The starting design was an antibody Fv modelled against an ArsR family transcriptional regulator from a Candidatus Bathyarchaeota archaeon. Its heavy chain (HC) lay mainly on the target's helices, while its light chain (LC) reached across strands and loops.

Target sequence: MEIEEVFSSKPRMKILRLVARLGALNVSDIARRIKLNYSTTNQHLKLLEAEGILQQRVYGRIRIYRFNDGAPKAIAVKNLIETWEQNK

Starting design: VH: EVQLVESGGDLVKPGGSLKLSCAASGFAFNLYAMSWVRQTPDKRLEWVATISRDGSSKYYPDTVKGRFTISRDNAKNTLYLQMSSLKSEDTAMYYCTRAYGYDDEVYSYMAYWGQGTSVTVSS VL: NIMMTQSPSSLAVSAGEKVTMNCKSSQSFYDDDIDLYRLAWYQQKPGQSPKLLIYWGFLQASGVPDRFTGSGSGTDFTLTISSVQTEDLAVYYCHQTDPDGQNTFGGGTKLEIK

Computed backbone of the complex, before any changes:
Amino acid sequence: MEIEEVFSSKPRMKILRLVARLGALNVSDIARRIKLNYSTTNQHLKLLEAEGILQQRVYGRIRIYRFNDGAPKAIAVKNLIETWEQNK
Amino acid sequence: EVQLVESGGDLVKPGGSLKLSCAASGFAFNLYAMSWVRQTPDKRLEWVATISRDGSSKYYPDTVKGRFTISRDNAKNTLYLQMSSLKSEDTAMYYCTRAYGYDDEVYSYMAYWGQGTSVTVSS
Amino acid sequence: NIMMTQSPSSLAVSAGEKVTMNCKSSQSFYDDDIDLYRLAWYQQKPGQSPKLLIYWGFLQASGVPDRFTGSGSGTDFTLTISSVQTEDLAVYYCHQTDPDGQNTFGGGTKLEIK
């Protein structure tokens, strides 16, 4: 997926900023905090997982997303967000 | 790479004072809550203090409240612990720690730990 | 206020064996606001600083081998090592943060390798 397609979505950018800030979150909590329904939120999360930026962990019925810290794309995105937040 | 380096540990007498420092590098220091955790000679871990990313909120257990002050200098990427009225039970290895995420309100897992600095309180 | 109890205080096993250790709290680890458990496990190898191993009760920290798993619910949690390696010799601590920002550690479980 092209970089502009990944980063042109406000919901996806809100998800990335939220996960960077909190470290890891379950899907329901992400949906509540960005004010989207569960299904739409899950679609964005699956896209970010498929791009190797986030990774999912499953424990029973709880699905958690966090940055994929070993992946170069995930490291770069997290660094972008942190640099931006540090200099606001 | 996240690095935390503590310094300032020493041998002090009961009733004395000591200021510990923690030099931080490899991350956006001013975004993260920071904590001090100590390990007593019997290997028990005890949380000592937490400070929010801008320093506006500080948290202590009752065992050190009123005697210890956590502070930070975000321009110098340095965390401090000012200790006063020291007691023998304050003898421990003191670790500087960083939170996992950078939201002061949510979670304070000690994701990164320094090497520690040793404090001995003895007559 | 929170009391945290770990068991056993120590154990010794051979490499390749399965190990379980327990953490109990006087207060539930569950946080209703985030639907997650505020329970972490730390590993401290001899001569080293503690290292975050498991957080939110079951989520492995980055770089932690899959043989380490957290499980449990309510006030009772377990750390399991499915096939112990010699490098797993350490003391393991559980930890809870309450909503008021107070932090409590368990007394630790010392794991030795025969």
């Amino acid at each position: 997926m092209e970089i502009e397609e990944v980063f042109s979505s406000k919901p996806r950018m809100k998800i990335l900023r939220l996960v960077a800030r909190l470290g890891a979150l379950n899907v329901s909590d992400i949906a509540r905090r960005i004010k989207l329904n569960y299904s739409t939120t899950n679609q964005h999360l699956k896209l970010l997982e498929a791009e190797g930026i986030l990774q999912q962990r499953v424990y029973g019925r709880i699905r958690i997303y966090r940055f994929n810290d070993g992946a170069p794309k995930a490291i770069a995105v997290k660094n972008l967000i942190e640099t931006w937040e540090q200099n606001k | 790479e996240v690095q935390l380096v503590e310094s300032g540990g020493d041998l002090v007498k009961p009733g004395g004072s000591l200021k510990l420092s923690c030099a931080a590098s490899g991350f956006a220091f001013n975004l993260y809550a920071m904590s001090w955790v100590r390990q007593t000679p019997d290997k028990r871990l005890e949380w000592v203090a937490t400070i929010s990313r801008d320093g506006s909120s500080k948290y202590y257990p009752d065992t050190v409240k009123g005697r210890f002050t956590i502070s930070r200098d975000n321009a110098k990427n340095t965390l401090y612990l000012q200790m006063s009225s020291l007691k023998s039970e304050d003898t421990a290895m003191y670790y500087c720690t960083r939170a996992y995420g950078y939201d002061d309100e949510v979670y304070s897992y000690m994701a990164y730990w320094g090497q520690g600095t040793s404090v001995t309180v003895s007559s | 206020n929170i009391m945290m109890t770990q068991s056993p205080s120590s154990l010794a096993v051979s490499a390749g064996e399965k190990v379980t250790m327990n953490c109990k709290s006087s207060q539930s680890f569950y946080d209703d606001d985030i639907d997650l458990y505020r329970l972490a496990w730390y590993q401290q190898k001899p001569g080293q600083s503690p290292k975050l191993l498991i957080y939110w009760g079951f989520l492995q920290a980055s770089g932690v081998p899959d043989r380490f798993t957290g499980s449990g619910s309510g006030t009772d949690f377990t750390l399991t090592i499915s096939s112990v390696q010699t490098e797993d010799l350490a003391v393991y601590y559980c930890h809870q943060t309450d909503p008021d920002g107070q932090n409590t550690f368990g007394g630790g479980t010392k794991l030795e390798i025969k």

Numbering is sequential along each chain, and residues without an HC or LC label belong to the target. HC A28, N30, L31 and Y32 met the helix bearing target E82, E85 and Q86, while CDR-H3 lay along A20 to G23. CDR-L1 hydrogen-bonded to N26 and R32, and CDR-L2 covered R57, Y59, I64 and R66. All structures and effects on binding here came from computational predictions, not measurements.

## Candidate 1

LC D33->Q + LC I34->D + LC Y55->F performed about as well in silico as the starting design, which remained the lead. The CDR-L1 backbone hydrogen bonds to R32 and N26 disappeared, and phenylalanine, lacking a hydroxyl, only grazed R66. New hydrogen bonds from LC Q60 to target Y59 and from LC S62 to target D69 may have compensated.

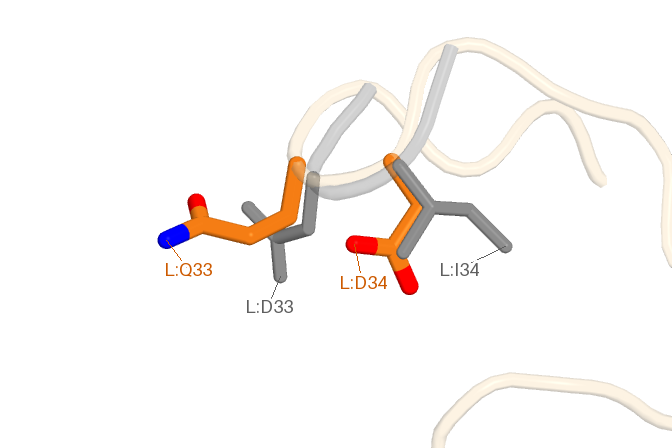
LC I34->D and LC D33->Q, with the old binder laid onto the new pose: old side chains are gray, new ones orange and target residues blue, though none is near enough to appear here. The close-ups each come from a single predicted structure, whose polar contacts are dashed; the text goes by what most predictions agree on, which may be fewer bonds.

## Candidate 2

HC G101->T left predicted binding essentially unchanged and was not kept. Threonine packed against L22, which glycine had only brushed, but HC Y100 lost its contact with G23, possibly cancelling the gain.

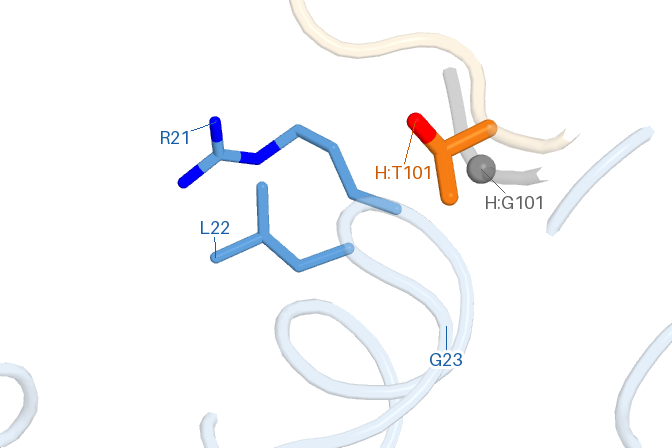
HC G101->T beside target R21, L22 and G23.

## Candidate 3

HC Y32->D + HC Y100->T + HC Y107->F was predicted to destabilize the complex severely. No reliable pose emerged. In the current lead, HC Y32 hydrogen-bonded to E82, HC Y100 rested on G23, and HC Y107 had no stable contact. Aspartate near E82 might have caused repulsion, but its effect was not isolated.

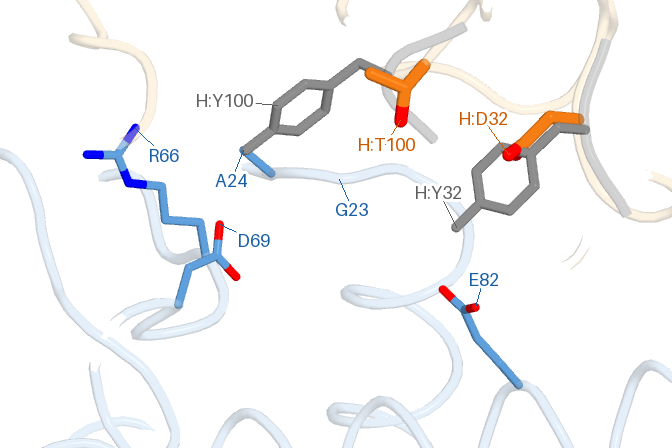
HC Y100->T and HC Y32->D laid onto the earlier pose, with target G23, A24 and E82.

## Candidate 4

HC Y107->R + LC I34->R outperformed the starting design in silico and became the current lead. LC R34 kept the backbone hydrogen bond to N26 and added a bond to the backbone of A24, despite the like charge of nearby R33. HC R107 made no lasting contact, but HC E105 gained packing on L22 and a salt bridge with R33. Arginine's long reach and hydrogen-bond donors may have suited the A24 loop, although either substitution could have contributed.

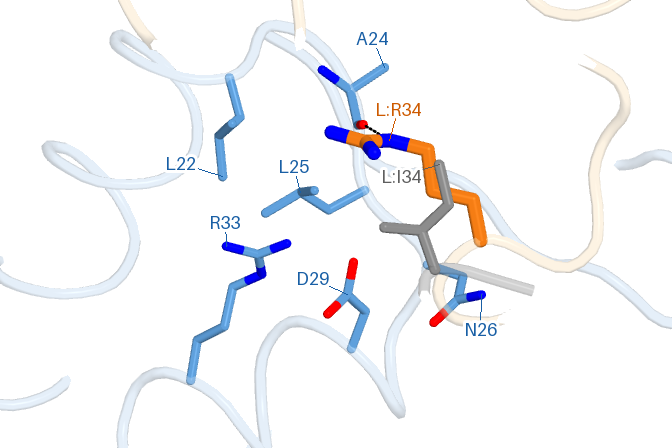
LC I34->R among target A24, N26, D29 and R33.

## Candidate 5

HC Y102->T + LC R34->A gave a poorer predicted binder than the current lead. Both positions kept their main-chain hydrogen bonds, but threonine lost the ring's packing on A20, and alanine lost the bond to A24. Both side chains were probably too short to reach those partners.

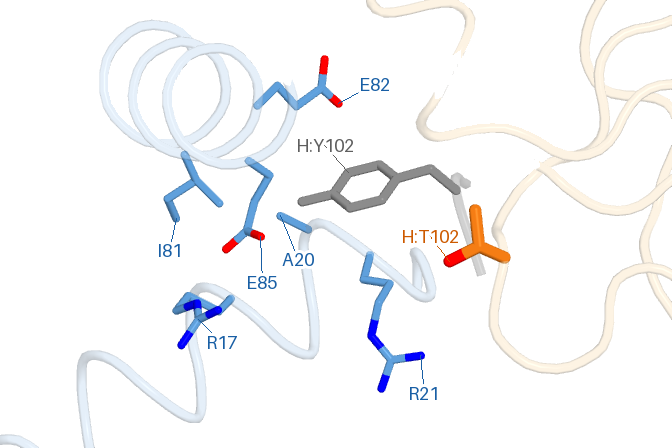
HC Y102->T near target A20, R21, E82 and E85.

## Candidate 6

With HC L31->F, the design underperformed by a wide margin in silico. Leucine had packed against E82, E85 and Q86, whereas phenylalanine retained only E85, and neighbouring HC Y32 lost its packing on E82. The broad, rigid ring apparently fitted this helix surface less well than branched leucine.

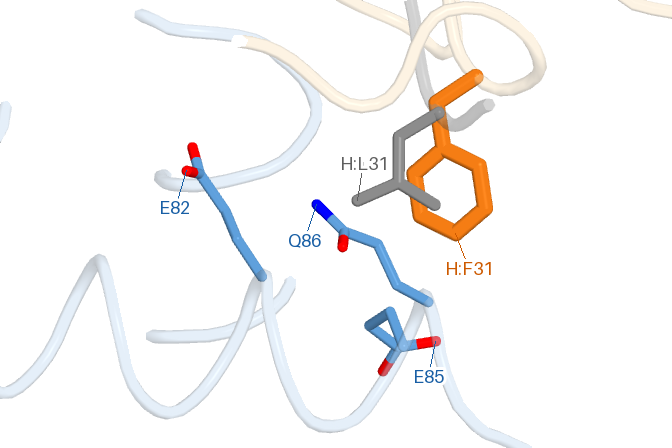
HC L31->F against target E82, E85 and Q86.

## Candidate 7

HC D103->I was predicted to destabilize the complex. Isoleucine preserved the backbone hydrogen bond with R21 and the packing on R21 and L22, but could not replace aspartate's salt bridge to R21. HC E105 and HC V106 also lost contacts. Negative charge seemed more useful here than added hydrophobic surface.

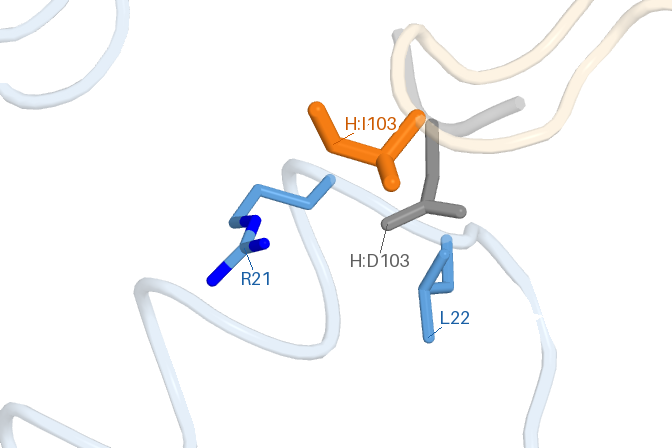
HC D103->I beside target R21 and L22.

## Candidate 8

HC G101->T, now made alongside HC R107 and LC R34, produced a better predicted binder and was carried forward. Where glycine had skimmed R21, threonine packed on both R21 and L22. HC Y102 reached E82 and LC R34 bonded to the backbone of L22, although HC E105 and HC V106 lost contacts. The same substitution had been neutral earlier, suggesting that its value depended on the surrounding loops.

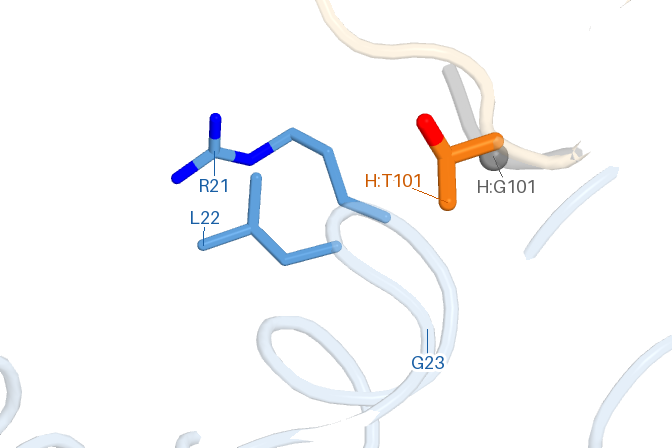
HC G101->T with target R21, L22 and G23.

## Candidate 9

LC R34->M + LC F58->D greatly underperformed the current lead in silico, and the binder could not be placed with confidence. Methionine lacks the donors that arginine had offered the L22 and A24 backbone. Aspartate removed a ring that had covered target R57, V58, Y59 and I64. Either loss could have mattered.

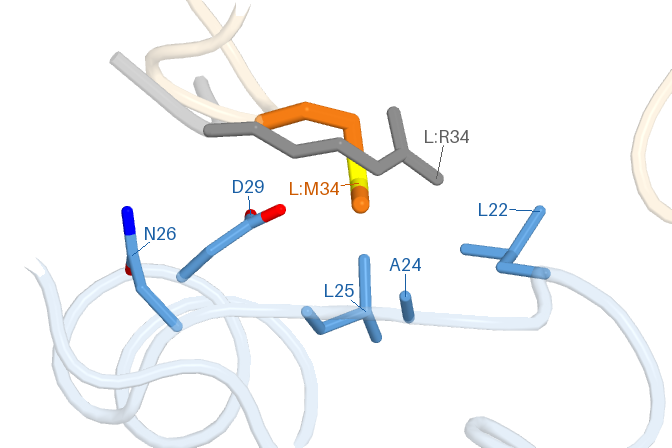
LC R34->M laid onto the earlier pose, near target L22, A24 and N26.

## Candidate 10

LC L36->M was predicted neither to stabilize nor to destabilize the complex, so the lead stood. Methionine kept leucine's packing on I64 but not on I62, suggesting that this hydrophobic patch tolerated either shape.

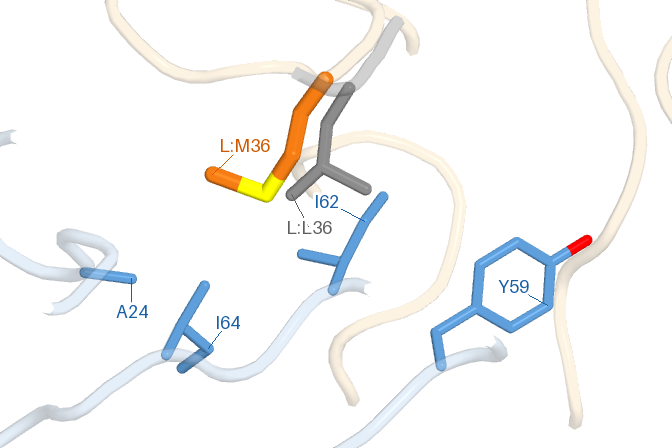
LC L36->M near target Y59, I62 and I64.

## Candidate 11

LC R34->L + LC S62->K made a far poorer predicted binder. Leucine held the main-chain bond to N26 but lost arginine's bonds to L22 and A24, and the flanking LC D33 and LC D35 shed contacts too. LC K62, like the serine before it, hardly touched D69, so a loosened CDR-L1 was the likelier cause.

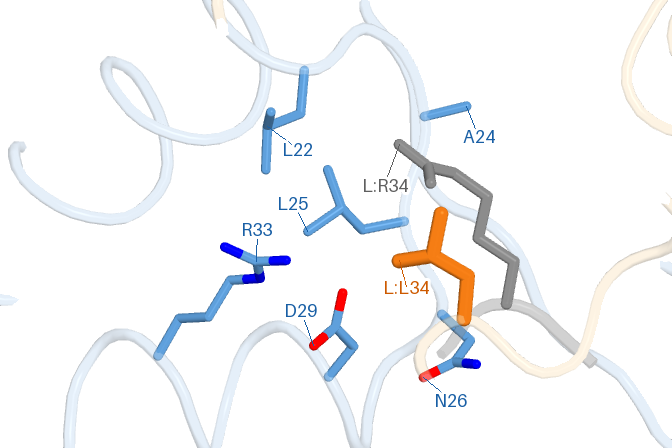
LC R34->L beside target L22, A24 and N26.

## Candidate 12

For HC Y102->L + LC Y55->R, the prediction was a strongly destabilized complex. Leucine stayed on R21 but gave up tyrosine's reach to A20 and E82. At LC 55, a hydrogen bond to R66 gave way to a positive charge beside that arginine. Lost packing and repulsion plausibly combined.

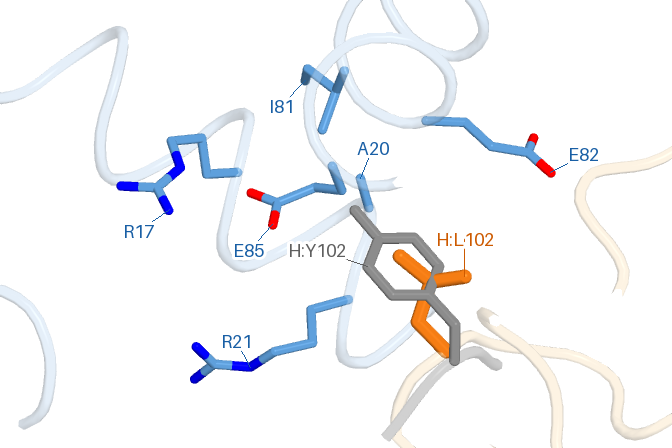
HC Y102->L among target A20, R21 and E82.

## Candidate 13

HC A28->F + HC Y100->M + LC L36->M was predicted to stabilize the complex, and all three were kept. Alanine had touched only Q86, while HC F28 spread over E82, T83 and Q86. HC M100 lost the G23 contact, and LC M36 again kept only I64. The wider aromatic packing was a plausible source of the gain, though it was never tested alone.

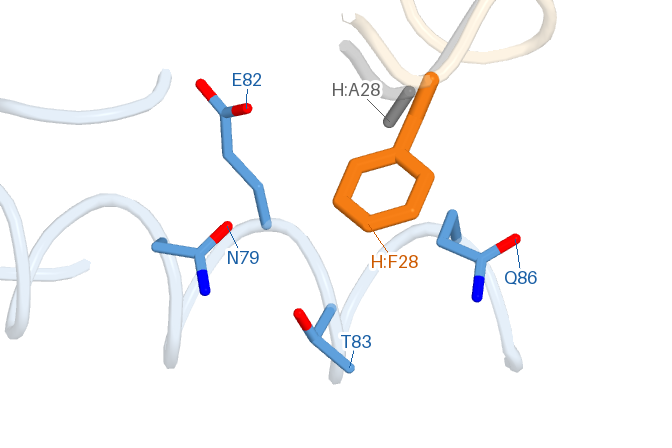
HC A28->F against target N79, E82, T83 and Q86.

## Candidate 14

HC F28->L + HC L31->I + LC F58->Y underperformed the current lead in silico. HC L28 no longer reached T83 or Q86, and HC I31 lost E85, whereas LC Y58 still packed on target Y59. Thinner coverage of the helix may have explained the decline, although CDR-L1 also lost hydrogen bonds to N26.

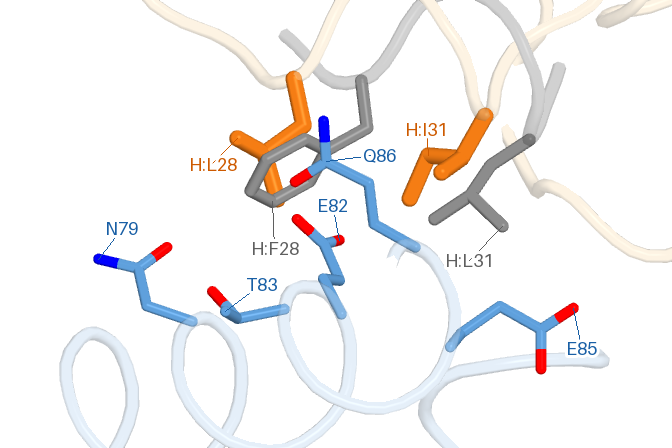
HC F28->L and HC L31->I along target E82, T83, E85 and Q86.

## Candidate 15

HC Y32->N + LC Y55->L + LC L59->Y yielded a much poorer predicted binder. The replaced tyrosines had hydrogen-bonded to E82 and R66, respectively, and the leucine had packed on R57. Without a trustworthy pose, the contacts could not reveal which substitution was responsible.

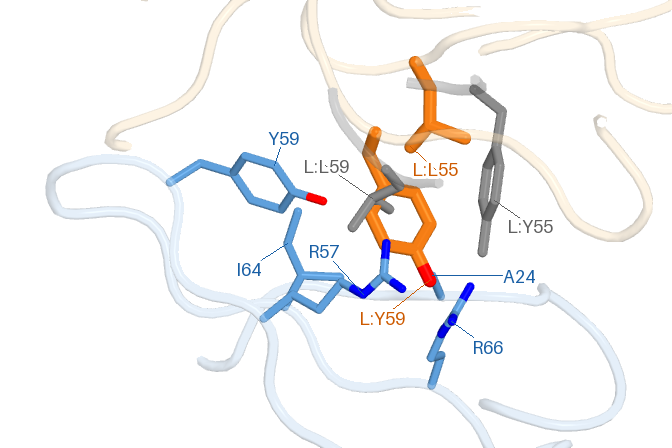
LC L59->Y and LC Y55->L laid onto the earlier pose, with target R57, Y59, I64 and R66.

## The resulting design

Candidate 13 was the best overall and a far better predicted binder than the start, with a confidently modelled interface. It carried HC A28->F + HC Y100->M + HC G101->T + HC Y107->R + LC I34->R + LC L36->M.

Final design: VH: EVQLVESGGDLVKPGGSLKLSCAASGFFFNLYAMSWVRQTPDKRLEWVATISRDGSSKYYPDTVKGRFTISRDNAKNTLYLQMSSLKSEDTAMYYCTRAMTYDDEVRSYMAYWGQGTSVTVSS VL: NIMMTQSPSSLAVSAGEKVTMNCKSSQSFYDDDRDMYRLAWYQQKPGQSPKLLIYWGFLQASGVPDRFTGSGSGTDFTLTISSVQTEDLAVYYCHQTDPDGQNTFGGGTKLEIK

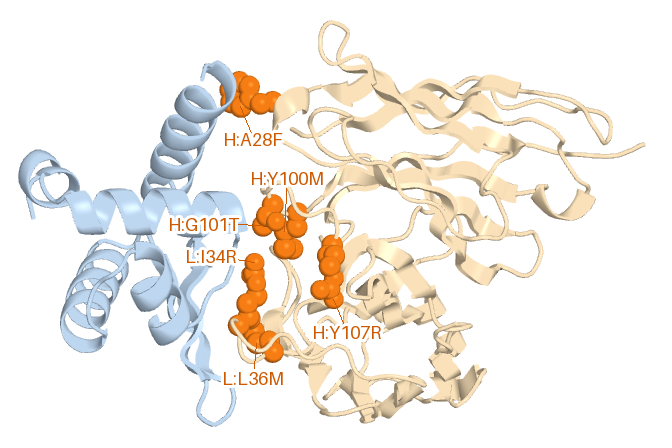
The whole final complex, with the target pale blue, the binder pale orange and side chains that differ from the start as orange spheres.

On the E82 to Q86 helix, the predictions favored broad, well-fitted packing, with phenylalanine at HC 28, leucine at HC 31 and a hydrogen-bonding tyrosine at HC 32. Around R21 and L22, they favored tyrosine at HC 102, aspartate at HC 103 and, once the new arginines were present, threonine at HC 101. The target backbone at L22 and A24 appeared to suit a long hydrogen-bond donor, arginine, at LC 34. The strands were covered by hydrophobic side chains at LC 36, 58 and 59, with LC Y55 bonding to R66.

The clearest things to avoid, each modelled alone, were phenylalanine at HC 31 and isoleucine at HC 103. Combined substitutions also argued, less directly, against removing the arginine at LC 34, shrinking HC Y32 or HC Y102, putting an acid at LC 58, or placing like charges beside target E82 and R66.